Researcher: An arginine projects from one of the target's helices, with leucine and isoleucine close by and aspartates further out. The target is a bacterial plasmid stabilization protein, or possibly one domain of it: MNFILSDEARDDLIDIQDYIALDSPRQAERVIDDIFTVFDKLAANPMIGHVREDLTSRPVRFFSVHSYLIIYNATSRPLSIVRILSGYRDIAVLLE

The binder is a nanobody, which starts as: EVQLVESGGGLVQAGGSLRLSCVASGILSDDGIHAWYRQPPGNERDWVATIFLKRTIYADSVKGRFTVSRDNAKNTLYLQMNSLEPEDTATYYCWDQDRKIWGQGTLVTVSS

Here is the predicted structure of the unmutated complex.
């Protein structure tokens, strides 16, 4: 539980919650809870994600949950959650 | 122009409790990121706790002893501090991340 959210990550989470809630408010709540559980996991063991130099030169790692990618700075303390993006999107463009 | 005003700080014995309040002059909502930070004397400001989407996140040093909460009807953020230790001595600040504003701080002194 030693993590902070960037402004963009806050907006990403609100967008994810709102998008899923159009069909199922209960599923939206469950997906957001699952994402927060992964945040705790990453804060406890920051190196379990992987780098994608093909997508970005930024010093970030990637970890998936449902159809989303959590993008985070593994060396920051508290752990910095940078973005949470759908895996169906053009991640390289969104990280520019 | 929203302002944040902290209160509830003071002198307390080790093992004691305090409840801090942060009153906002603007509307608070579950979509906002609100946090407590603290600045020990002569040190930098440290993150303490965050509340967002009704979920709470704590620094390891305070987990299990501190509880952050938000009463949106009163535009107030709270920090309940239990089992206080001398190392908790600091000026405590309320932070509104969306608006990028700090409160003026409230001093907590924990004596042994």
């Amino acid at each position: 539980m030693n993590f902070i959210l960037s402004d963009e990550a806050r907006d990403d989470l609100i967008d994810i919650q709102d998008y899923i809630a159009l069909d199922s408010p209960r599923q939206a709540e469950r997906v957001i809870d699952d994402i927060f559980t992964v945040f705790d996991k990453l804060a406890a063991n920051p190196m379990i994600g992987h780098v994608r130099e093909d997508l970005t030169s930024r010093p970030v790692r990637f970890f998936s949950v449902h159809s989303y990618l959590i993008i985070y700075n593994a060396t920051s303390r508290p752990l910095s959650i940078v973005r949470i993006l759908s895996g169906y999107r053009d991640i390289a463009v969104l990280l520019e | 122009e929203v302002q944040l005003v902290e209160s509830g700080g003071g002198l307390v014995q080790a093992g004691g409790s305090l409840r801090l309040s942060c009153v906002a002059s603007g509307i608070l909502s579950d979509d906002g990121i609100h946090a407590w930070y603290r600045q020990p004397p002569g040190n930098e400001r440290d993150w303490v706790a965050t509340i967002f989407l009704k979920r709470t996140i704590y620094a390891d040093s305070v987990k299990g002893r501190f509880t952050v909460s938000r009463d949106n009807a009163k535009n107030t953020l709270y920090l309940q501090m239990n089992s206080l230790e001398p190392e908790d001595t600091a000026t405590y600040y309320c932070w509104d991340q969306d608006r990028k504003i700090w409160g003026q701080g409230t001093l907590v002194t924990v004596s042994s």

Numbering runs sequentially along each chain, without an antibody scheme. How do the two meet?

Modeller: Every structure and binding effect here is computed rather than measured. That arginine is the target's R10. The binder's F52, in CDR2, lies against it and against target L5, L13 and I14, while CDR3 reaches R10, D7 and the L5 backbone. Each round is compared with the template, the best design so far.

Researcher: In what direction, if any, would D31→R + R55→V move binding?

Modeller: Sharply upward, by prediction, and this becomes the template. In CDR1, R31 keeps the aspartate's contact with target I14 and adds a salt bridge to D18, plausibly a better charge match. In CDR2, V55 still touches target F36 but gives up I32 and the salt bridge to D33. The binder's F52 gains F36, its K54 gains E29, and framework W47 trades N2 and P78 for M1, though Q97 loses a hydrogen bond to D7. The two replacements can't be credited separately.

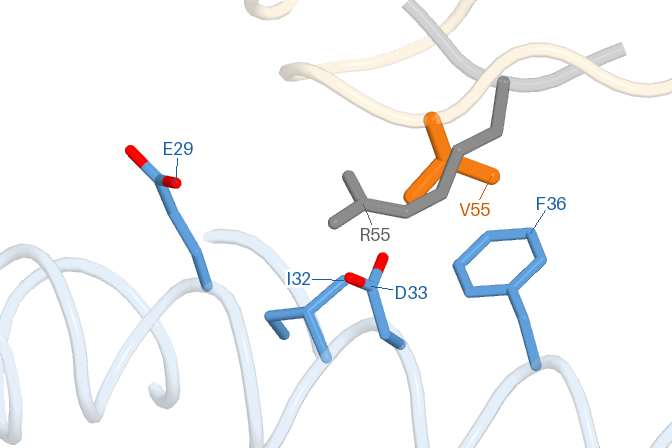
R55→V near target E29, I32, D33 and F36, with the old side chain gray, the new one orange and target residues blue. Throughout, dashed lines are the polar contacts of just the one model drawn; only those that persist from model to model count as bonds in the text.

Researcher: Up, down or flat after K54→S + I57→K?

Modeller: Flat in the prediction, so the template stays. S54 remains against target E29 but loses the salt bridge. K57 keeps target F36, adds M1 and pairs with D40. Losing one CDR2 salt bridge and gaining another may simply balance out.

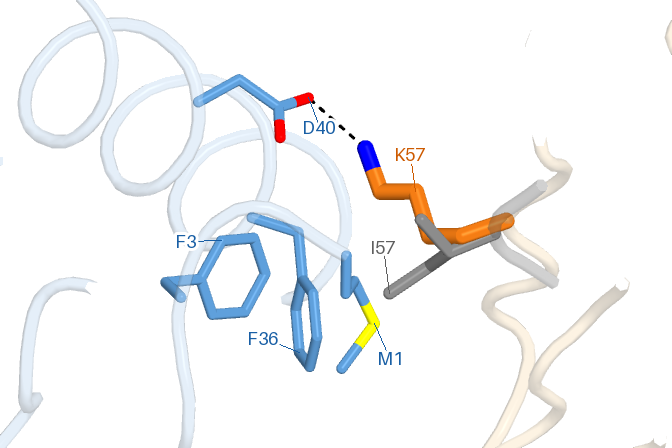
I57→K with target M1, F3, F36 and D40.

Researcher: Does L28→I + D98→N enhance binding?

Modeller: Yes, it is predicted to, and both carry forward. Binder position 28 has no lasting target contact either way. In CDR3, N98 still lies against target R10, with a hydrogen bond in place of the salt bridge. These contacts don't explain the gain.

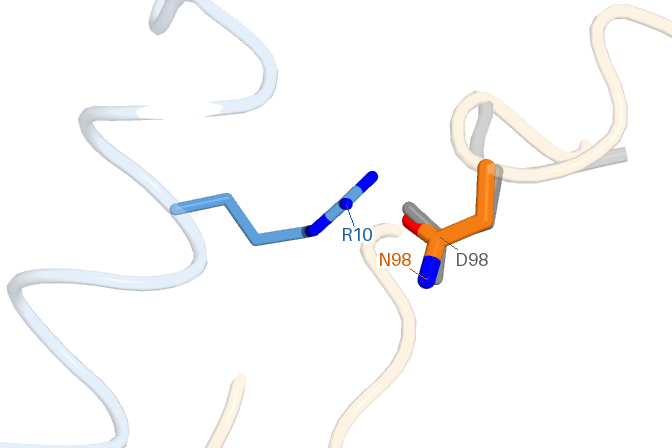
D98→N beside target R10.

Researcher: Is I28→L + R31→S + V55→Y a neutral change?

Modeller: No, it is modelled as strongly detrimental and is dropped. L28 stays clear of the target. S31 loses the salt bridge to target D18 and only grazes I14 and Q17. Y55 covers target I32, D33 and F36 and hydrogen-bonds to D33, but the pose shifts. The binder's K54 swaps E29 for D33, W47 leaves M1, and L53 leaves Q17. Serine may be too short, or tyrosine may push the loop aside.

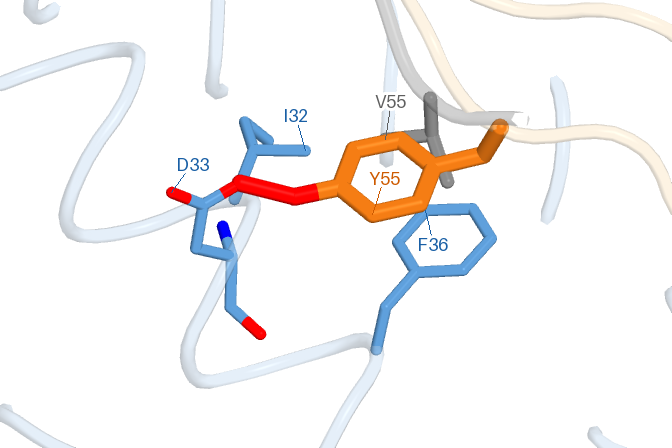
V55→Y with target I32, D33 and F36.

Researcher: Which way would R31→K + K54→N move binding?

Modeller: Downward, in the model, so neither is kept. K31 preserves both contacts, with target I14 and D18, while N54 hydrogen-bonds to E29 instead of forming a salt bridge. Further off, binder I57 gains F3, but Q97 loses the L5 backbone and K100 loses its salt bridge to D7. That loosening of CDR3 may matter more than either local change.

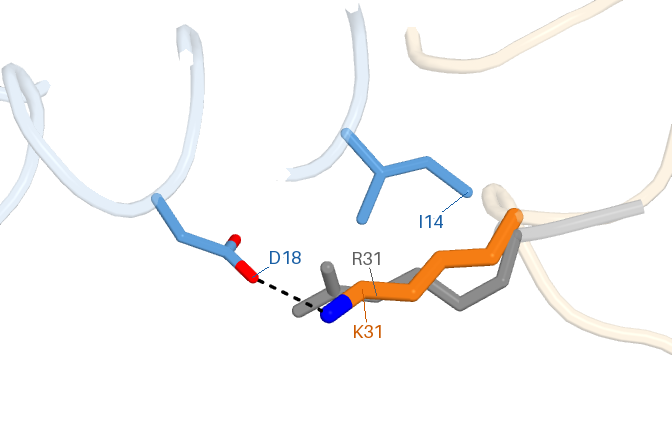
R31→K with target I14 and D18.

Researcher: And after G32→N + H34→L + K54→S: up, down or flat?

Modeller: Up, as computed, giving a new template. Binder positions 32 and 34 make no persistent target contact before or after. S54 stays against target E29 without the salt bridge, so that charge pair appears dispensable. The other two replacements might settle the shape of CDR1, but the contacts offer no explanation.

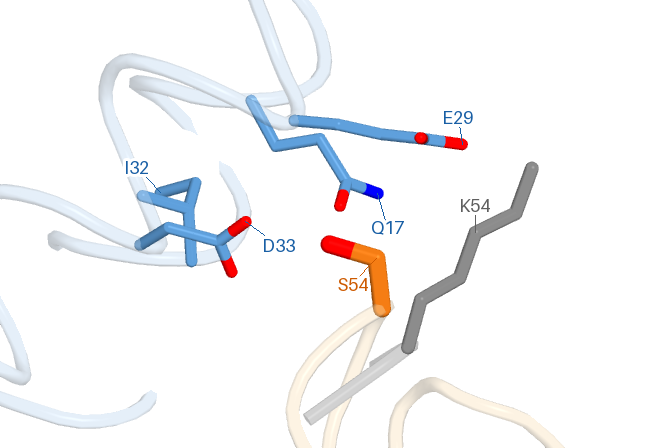
K54→S with target Q17, E29, I32 and D33.

Researcher: Does L53→Q + S54→G + N98→L improve binding?

Modeller: No, predicted binding falls steeply, and the variant cannot be placed reliably on the target. In the template, which stays, L53 nestles among target L13, Q17 and I32, S54 touches E29, and N98 touches R10. Glutamine brings a polar group to a largely greasy spot, glycine may loosen CDR2, and leucine offers R10 no polar partner. Any of these could contribute.

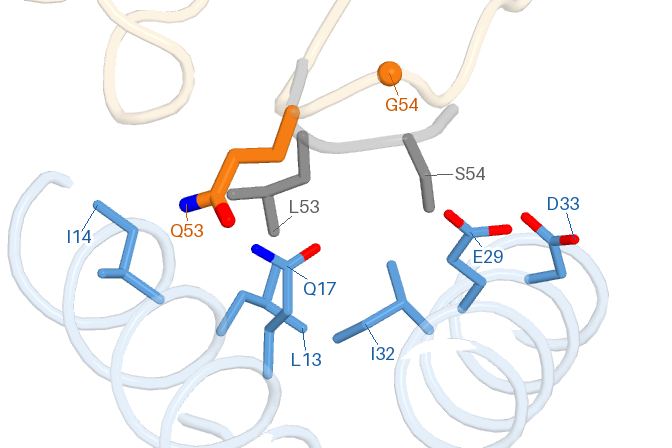
L53→Q + S54→G laid onto the template's pose, with target L13, I14, Q17, E29, I32 and D33.

Researcher: Is R31→K + I33→Q neutral for binding?

Modeller: Yes, about neutral by prediction, and the template is unchanged. K31 again holds target I14 and D18. Binder Q33 exchanges isoleucine's packing against target L5 and R10 for a hydrogen bond to R10. In CDR3, Q97 loses the L5 backbone, N98 leaves R10, and K100 comes close to R10's like charge. The new hydrogen bond may offset those costs.

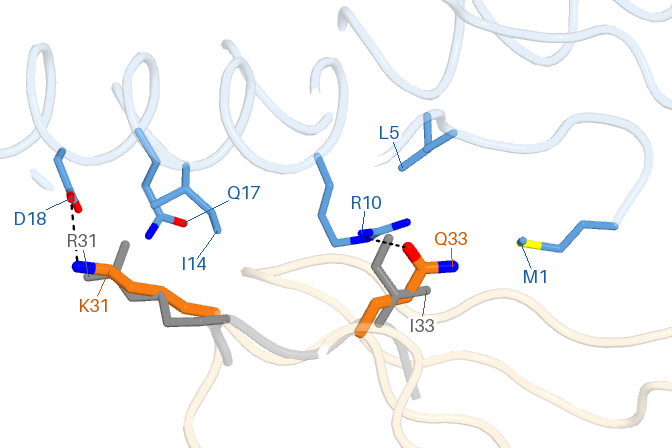
R31→K + I33→Q with target M1, L5, R10, I14, Q17 and D18.

Researcher: Where would T50→I + V55→Y + Q97→W take binding?

Modeller: Far downward, the model says, with no trustworthy pose, so the template stands. There, T50 just brushes target M1, V55 rests on F36, and Q97 hydrogen-bonds to the L5 backbone. All three side chains grow, so crowding is plausible. Y55 has now appeared in two large declines, though never alone.

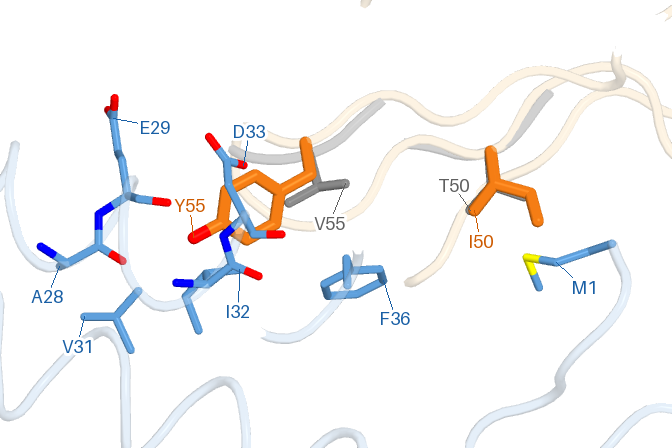
V55→Y + T50→I laid onto the template's pose, with target M1, A28, E29, V31, I32, D33 and F36.

Researcher: Up, down or flat with D30→N + Q97→W?

Modeller: Down in the prediction, and the pair is discarded. Binder position 30 only skims target Q17 either way. W97 lies against target D7 and R10 but loses the hydrogen bond to the L5 backbone, and the binder's I33 and F52 both come off L5. The larger ring seems a poor exchange for that hold on the target's strand.

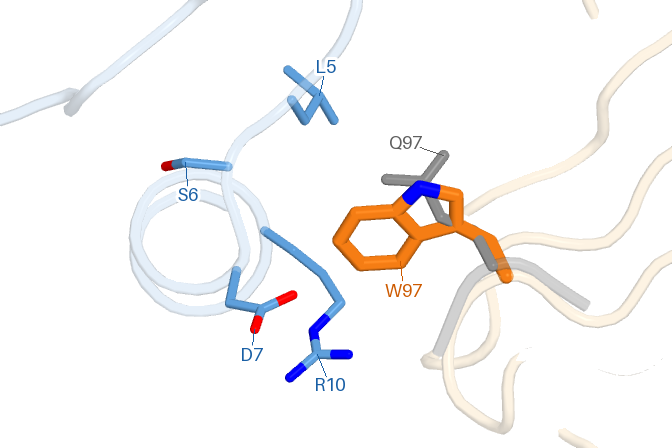
Q97→W with target L5, S6, D7 and R10.

Researcher: Does L53→I + Q97→M strengthen binding?

Modeller: No, it greatly reduces computed binding and isn't adopted. I53 keeps target Q17 and I32 but misses L13, perhaps because isoleucine branches closer to the backbone. M97 lacks glutamine's amide, loses the bond to target L5 and hardly reaches M1. The binder's F52 also leaves L5, so both the helix and strand contacts thin out.

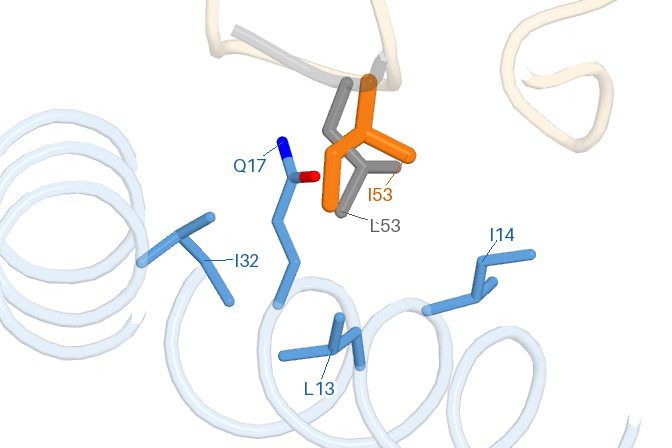
L53→I with target L13, I14, Q17 and I32.

Researcher: Is D30→A + T50→V + F52→Y a neutral change?

Modeller: No, it is predicted to be very harmful, with no dependable pose, and the template remains. Binder D30 and T50 have only glancing contacts, with target Q17 and M1, whereas F52 touches L5, R10, L13, I14 and F36. That makes Y52 the main suspect, since its hydroxyl may find neither room nor a partner in this mostly hydrophobic hollow.

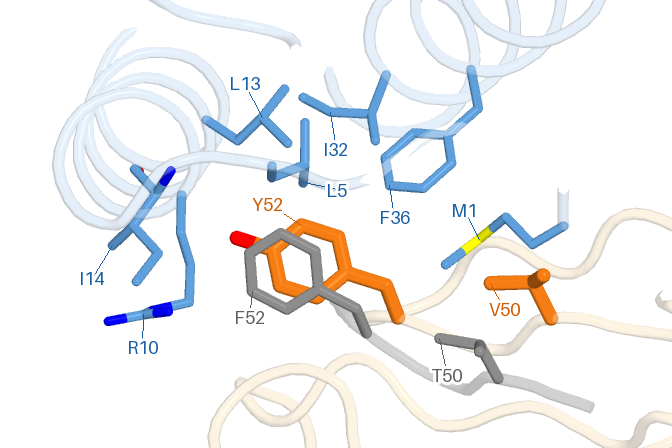
F52→Y + T50→V with target M1, L5, R10, L13, I14, I32 and F36.

Researcher: In what direction would R31→F + F52→L move binding?

Modeller: Steeply downward, as modelled. No convincing complex emerges, and both are set aside. F31 cannot form arginine's salt bridge to target D18. L52 remains hydrophobic, but it may be too small and the wrong shape to span the hollow from target L5 to F36.

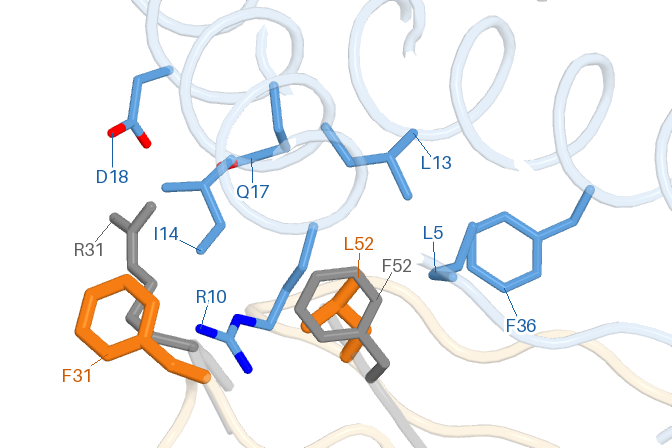
F52→L + R31→F with target L5, R10, L13, I14, Q17, D18 and F36.

Researcher: Up, down or flat after R31→Y + V55→K?

Modeller: Flat, by prediction, so the template holds. Y31 lies against target I14 and D18 and hydrogen-bonds to D18, suggesting that a hydroxyl can stand in for the charge. K55 stretches across target I32, D33 and F36 and forms a salt bridge with D33, while the binder's F52 loses F36. Gains and losses may cancel.

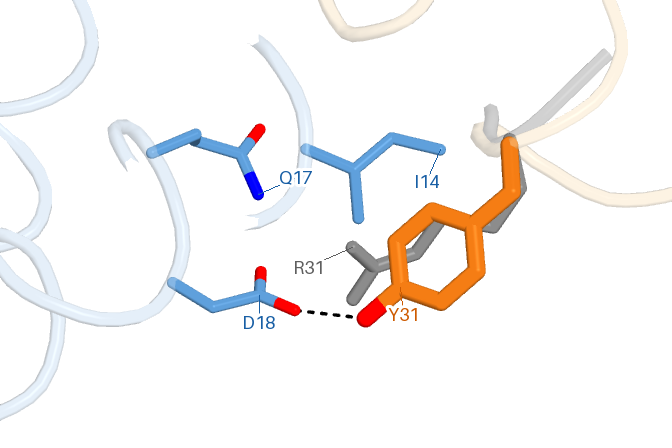
R31→Y with target I14, Q17 and D18.

Researcher: Does F52→Q + I57→T enhance binding?

Modeller: No, expected binding drops heavily and the pose becomes uncertain, so neither carries forward. Q52 puts a polar amide where the ring filled the target's hollow, and T57 offers target F36 less hydrophobic surface than isoleucine did. Both probably strip away nonpolar packing.

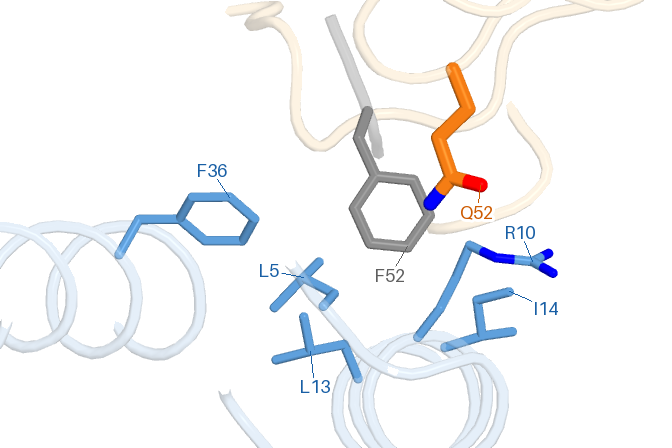
F52→Q with target L5, R10, L13, I14 and F36.

Researcher: Is V55→S + I57→Y + Q97→E neutral?

Modeller: No, it is computed to be severely detrimental and is not kept. S55 leaves target F36 for a hydrogen bond to D33, while Y57 stays on F36. E97 loses the L5 backbone and finds no stable partner, possibly repelled by target D7. The binder's I33 also loses L5, and K100 loses its salt bridge to D7.

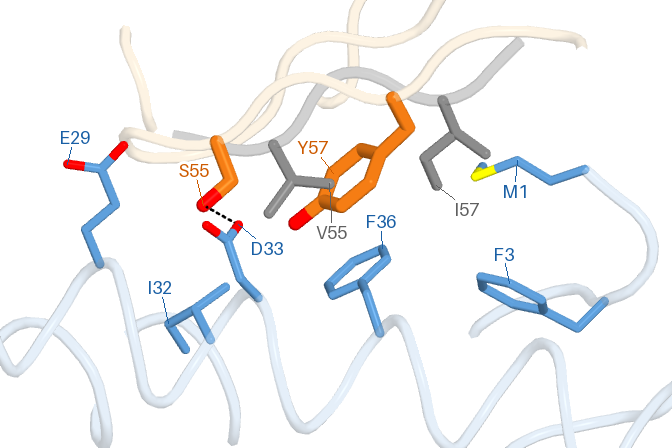
I57→Y + V55→S with target M1, F3, E29, I32, D33 and F36.

Researcher: Which design comes out best overall?

Modeller: The template from round six, carrying L28→I + D31→R + G32→N + H34→L + K54→S + R55→V + D98→N. It is predicted to bind far better than the start, with a confidently modelled interface: EVQLVESGGGLVQAGGSLRLSCVASGIISDRNILAWYRQPPGNERDWVATIFLSVTIYADSVKGRFTVSRDNAKNTLYLQMNSLEPEDTATYYCWDQNRKIWGQGTLVTVSS

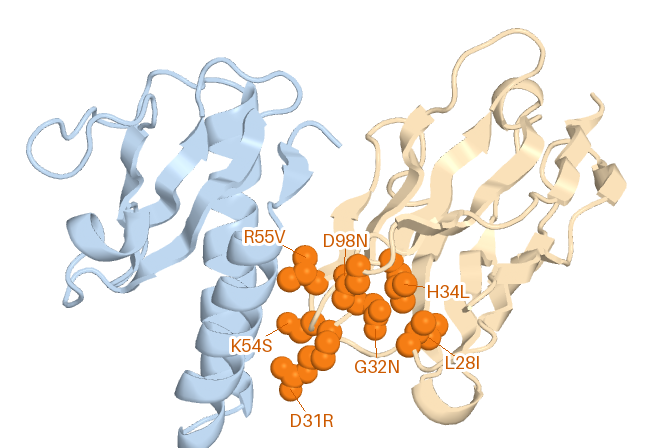
The whole final complex, with the target pale blue, the binder pale orange and side chains that differ from the start as orange spheres.

Researcher: So what does this target want from a binder?

Modeller: The predictions favor a hydrophobic CDR2 with polar contacts around it, although no replacement appears alone, so each assignment is an inference. Binder position 52 suits phenylalanine, filling the hollow between target L5, R10, L13, I14 and F36. Beside it, leucine at 53 reaches L13 and I32, and valine at 55 and isoleucine at 57 cover F36.

At binder position 31, the predictions favor a long side chain that lies on target I14 and bonds to D18: arginine, with lysine and tyrosine tolerated in some combinations. In CDR3, they favor Q97 for the target's L5 backbone, N98 beside R10 and K100 opposite D7. Serine suffices at binder position 54, and extra salt bridges from 55 or 57 bring no evident net gain.

They argue against replacing the binder's F52, L53 or Q97, against tyrosine or serine at 55, and against a side chain at 31 that cannot engage target D18.